The target is thioredoxin 2 from Nostoc sp.

Target sequence: MSKGVITITDAEFESEVLKAEQPVLVYFWASWCGPCQLMSPLINLAANTYSDRLKVVKLEIDPNPTTVKKYKVEGVPALRLVKGEQILDSTEGVISKDKLLSFLDTHLNNN

Starting antibody Fv, with each chain numbered sequentially: VH: QVQLVQSGAEVKKPGASVKVSCKASGYTFTTYSIHWVRQAPGQGLEWMGYIKPEDGKTNYHQNFKDRVTMTRDTSISTAYMELSRLRSDDTAVYYCARAYEFRGRHSPFDPWGQGTTVTVSS VL: DIVMSQSPSSLSASVGDRVTITCKSSQSLYDERQKFSYVAWYQQKPGKSPKLLIYWTIFRESGVPDRFSGSGSGTDFTLTISSLQPEDFATYYCQQGNGYVTFGQGTKLEIK

All structures and effects on binding described here are computed by a model rather than measured.

## Step 1: light 34

Light Q34->M, in CDR-L1, is predicted to leave binding about the same. A flexible hydrophobic side chain replaces a polar amide, but neither design can be placed reliably on the target. The starting design remains the current lead.

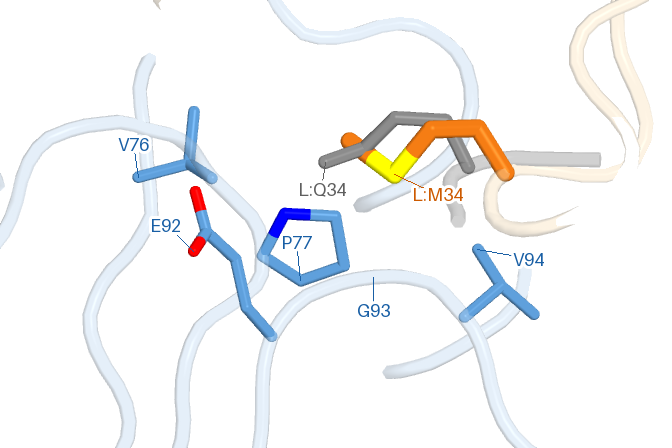
Light Q34->M, with the old side chain in gray, the new one in orange and target V76, P77, E92, G93 and V94 in blue. These views use one predicted model apiece and draw its polar contacts as dashes; some don't hold up in repeat predictions, and the text doesn't count them.

## Step 2: heavy 31, 54 and 102

Heavy T31->S/E54->D/F102->L probably ranks lower and is not kept. Each heavy-chain CDR receives a smaller side chain of broadly similar character. With the binding geometry uncertain, the possible loss cannot be traced to any one of them.

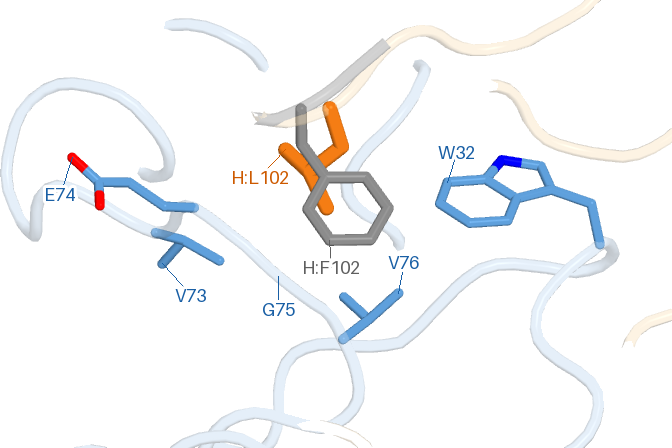
Heavy F102->L beside target W32 and V73 to V76.

## Step 3: heavy 31 and 103, light 61

Heavy T31->G/heavy R103->S/light E61->A ranks level with the current lead and is set aside. The mutations shrink all three residues and remove a charge of each sign, yet no dependable binding mode emerges.

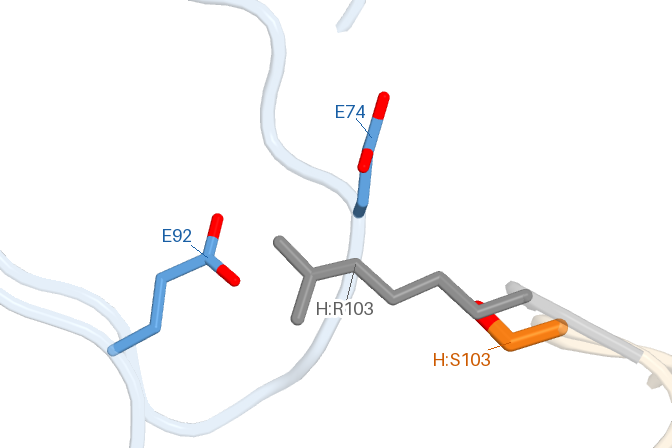
Heavy R103->S with target E74 and E92.

## Step 4: light 34

Light Q34->N is computed to be roughly neutral. Shortening the amide side chain by a methylene leaves the antibody's placement unresolved, as methionine does, and the current lead stands.

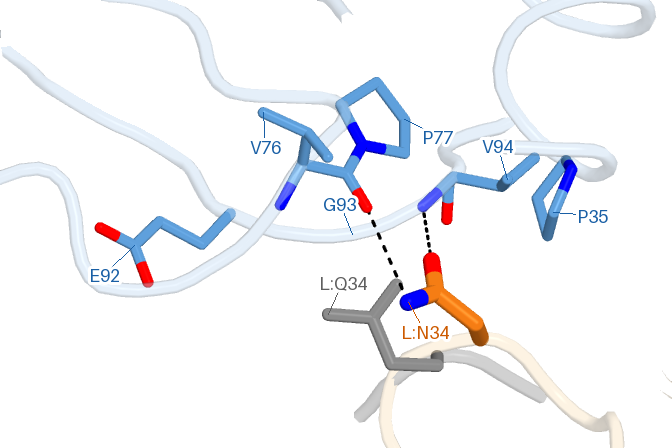
Light Q34->N near target P35, V76, P77 and E92 to V94.

## Step 5: heavy 31 and 32, light 36

Heavy T31->N/heavy Y32->I/light F36->I is predicted to weaken binding and is discarded. CDR-H1 and CDR-L1 each lose an aromatic ring, which may remove useful packing surface, but there are no trustworthy contacts to confirm this or to separate the mutations.

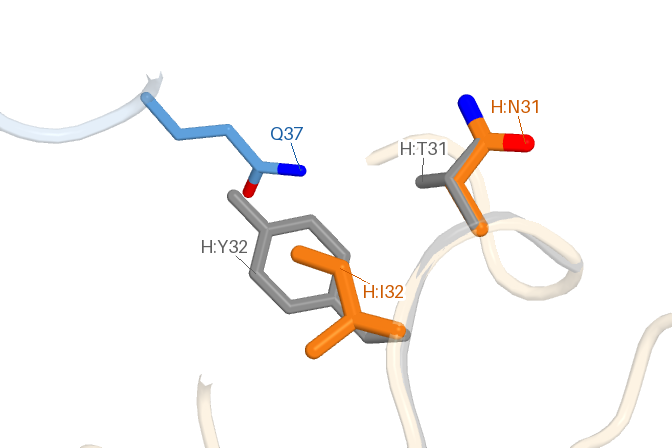
Heavy T31->N/Y32->I with target Q37, the old binder superimposed on the new pose.

## Step 6: heavy 103, light 33

With heavy R103->F/light R33->K, the ranking is essentially unchanged, and the current lead stays. CDR-H3 trades a positive charge for an aromatic ring, while CDR-L1 keeps its charge. The modelled complex is still too uncertain to interpret.

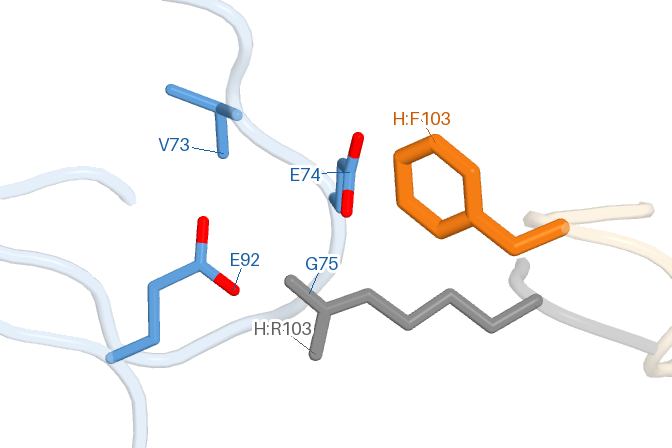
Heavy R103->F beside target V73, E74, G75 and E92.

## Step 7: heavy 102

Heavy F102->L is predicted to improve binding slightly and becomes the current lead. The antibody now adopts a credible pose, with this CDR-H3 leucine resting against target loop residues E74 and G75. A smaller aliphatic side chain may fit there more easily than a rigid ring. The probable loss in step 2 therefore seems to involve the accompanying mutations.

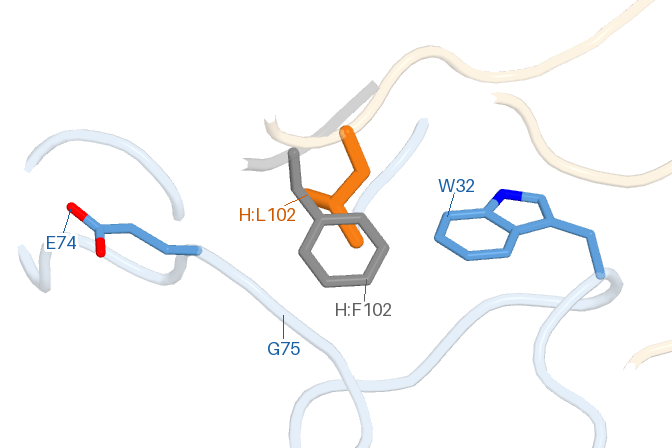
Heavy F102->L with target W32, E74 and G75.

## Step 8: light 100

Light Y100->P, in CDR-L3, has no clear effect on predicted binding and is not adopted here. The tyrosine makes no persistent contact with the target, which may explain why it is dispensable, although the pose becomes uncertain with proline.

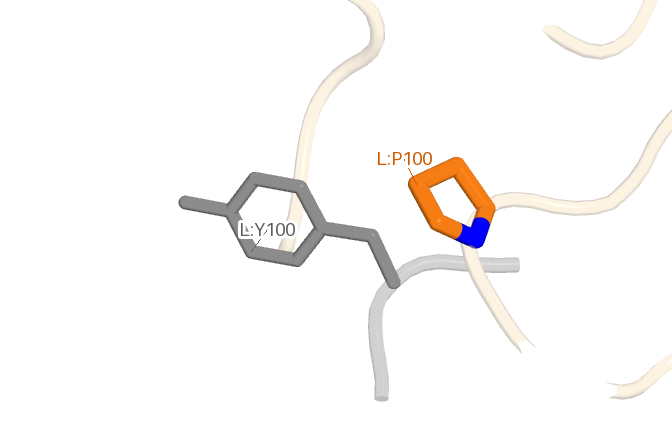
Light Y100->P, with no target residue near enough to draw.

## Step 9: heavy 103, light 61 and 97

Heavy R103->G/light E61->Q/light G97->A is predicted to strengthen binding greatly, and all three mutations enter the current lead. Beforehand, heavy R103 lies against target E74, hydrogen-bonds to its backbone and forms a salt bridge with target E92. Glycine only grazes E74. Heavy T31 also loses its packing against target D62, and light Q34 its hydrogen bond to target E92. Neither mutated light position engages the target steadily, before or after.

These losses do not explain the gain. Glycine may let CDR-H3 settle differently, since neighboring heavy L102 now also reaches target I61 and V76, or the light mutations may act indirectly. None can be credited alone.

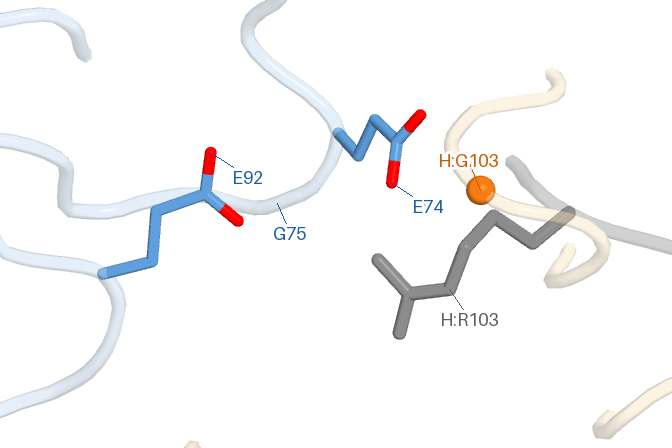
Heavy R103->G near target E74, G75 and E92.

## Step 10: heavy 102 and 108

Heavy L102->Y/P108->Y is computed to be strongly unfavorable and is rejected. In the current lead, heavy L102 nestles among target I61, E74, G75 and V76, while heavy P108 brushes target W32. With both tyrosines, the complex loses its defined arrangement. Crowding by the larger rings is plausible, though either mutation could be responsible.

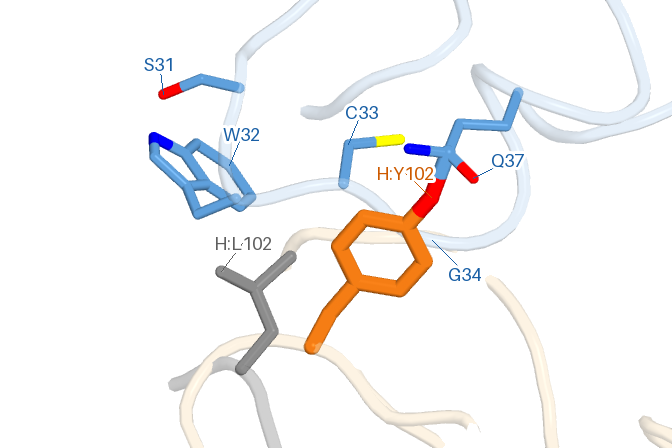
Heavy L102->Y with target S31 to G34 and Q37, the old binder overlaid on the new pose.

## Step 11: heavy 103, light 59

Heavy G103->Y/light F59->T ranks far lower, so the current lead is retained. Light F59, in CDR-L2, covers target G34, P35 and L38, a nonpolar helical patch, whereas heavy G103 scarcely meets target E74. The variant cannot be positioned reliably. Threonine may be too small and polar for the patch, tyrosine may disturb a loop shape that glycine allows, or both.

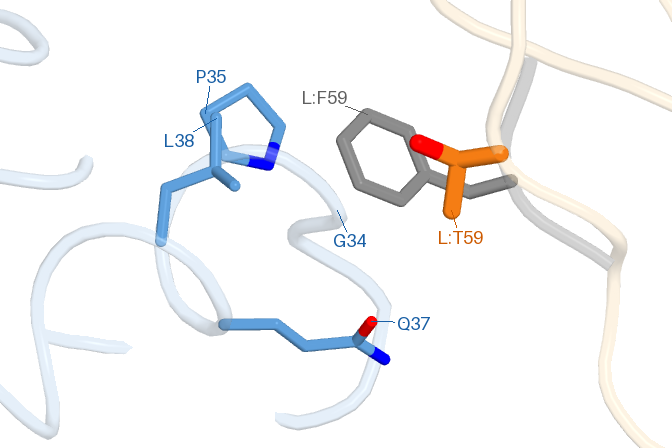
Light F59->T beside target G34, P35, Q37 and L38.

## Step 12: heavy 31

For heavy T31->S, predicted binding is about the same, and the current lead is unchanged. Losing the methyl group turns a marginal contact with target D62 into a hydrogen bond to its backbone. Heavy E54 also gains a salt bridge with target K69, and light K35 meets target V94. The new polar contacts may do little more than repay the cost of displacing water.

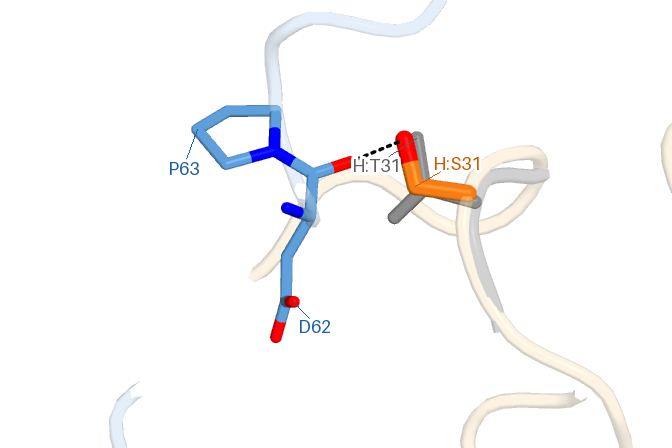
Heavy T31->S with target D62 and P63.

## Step 13: heavy 31, light 100

Heavy T31->S/light Y100->P is predicted to stabilize the complex slightly, and the pair is carried forward. Serine again replaces a faint contact with a hydrogen bond to the backbone of target D62. Light 100 has no lasting target contact as either residue, but light W56 gains a hydrogen bond to the backbone of target W32. Because serine alone is neutral on this background, proline may help indirectly, perhaps by adjusting nearby loops.

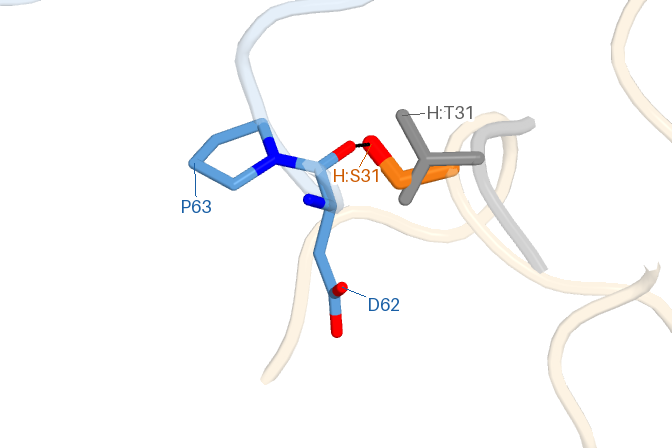
Heavy T31->S alongside target D62 and P63.

## Step 14: heavy 31 and 102, light 34

Heavy S31->T/heavy L102->M/light Q34->N is predicted to impair binding and is dropped. Threonine forfeits the hydrogen bond to target D62. Methionine keeps leucine's contacts with target I61, E74 and G75 but loses W32 and V76, and light W56 exchanges its hydrogen bond to target W32 for packing.

In contrast, where light Q34 only skims the target, asparagine lies against target P35 and hydrogen-bonds to the backbone of V76 and V94. The losses appear to outweigh these gains, although the individual effects are not separable.

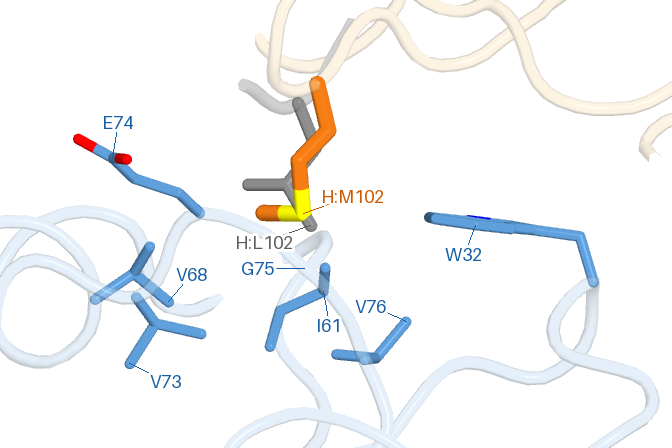
Heavy L102->M among target W32, I61, V68 and V73 to V76.

## Step 15: heavy 102

The reversion heavy L102->F is predicted to destabilize the complex, and leucine stays. Leucine spans target W32, I61, E74, G75 and V76, whereas phenylalanine retains only W32. Light Y55 also loses its packing against target W32, and light W56 leans on that residue instead of hydrogen-bonding to it. Together with step 7, this suggests that the site rewards leucine's branched shape more than hydrophobic bulk.

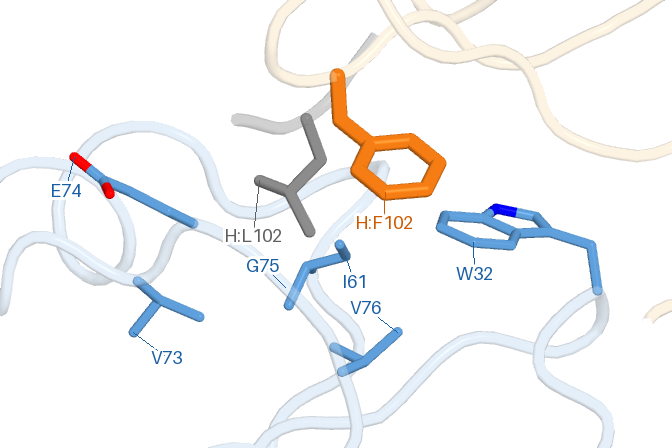
Heavy L102->F with target W32, I61 and V73 to V76.

## The resulting design

The design from step 13 is the best overall and ranks far higher than the start. It carries heavy T31->S/F102->L/R103->G and light E61->Q/G97->A/Y100->P.

Final sequence: VH: QVQLVQSGAEVKKPGASVKVSCKASGYTFTSYSIHWVRQAPGQGLEWMGYIKPEDGKTNYHQNFKDRVTMTRDTSISTAYMELSRLRSDDTAVYYCARAYELGGRHSPFDPWGQGTTVTVSS VL: DIVMSQSPSSLSASVGDRVTITCKSSQSLYDERQKFSYVAWYQQKPGKSPKLLIYWTIFRQSGVPDRFSGSGSGTDFTLTISSLQPEDFATYYCQQANGPVTFGQGTKLEIK

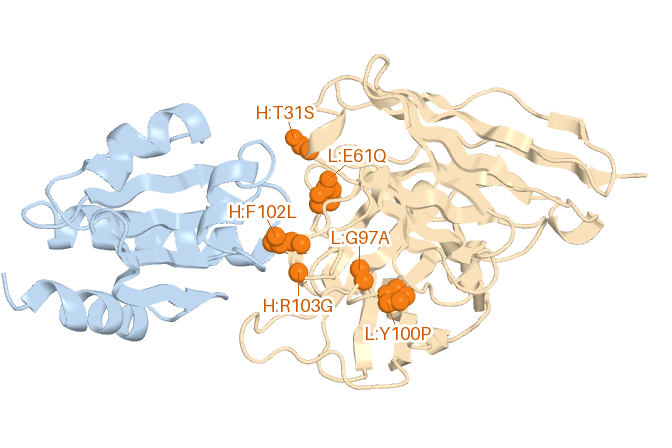
The final complex, with the target in pale blue, the binder in pale orange and side chains that differ from the start as orange spheres.

The interface, predicted with moderate confidence, centers on target W32. On one side, heavy Y100, L102 and S107 contact this tryptophan. On the other, the aromatic light residues F36, Y55, W56 and F59 together cover target G34, P35, Q37 and L38. Around this core, heavy S31 and Y32 hydrogen-bond to target D62, while heavy E54 and light R33 form salt bridges with target K69 and E92, respectively.

The predictions most clearly favor leucine at heavy 102: phenylalanine ranks lower, as do combinations containing methionine or tyrosine. On the weaker evidence of grouped mutations, they favor glycine at heavy 103 alongside light Q61 and A97, and serine at heavy 31 alongside light P100. The same kind of evidence argues against adding bulky rings to the final CDR-H3 or removing them from heavy 32, light 36 and light 59. Overall, they favor a compact CDR-H3 and aromatic cover for the target helix, while extra hydrogen bonds and salt bridges do not by themselves ensure stronger predicted binding.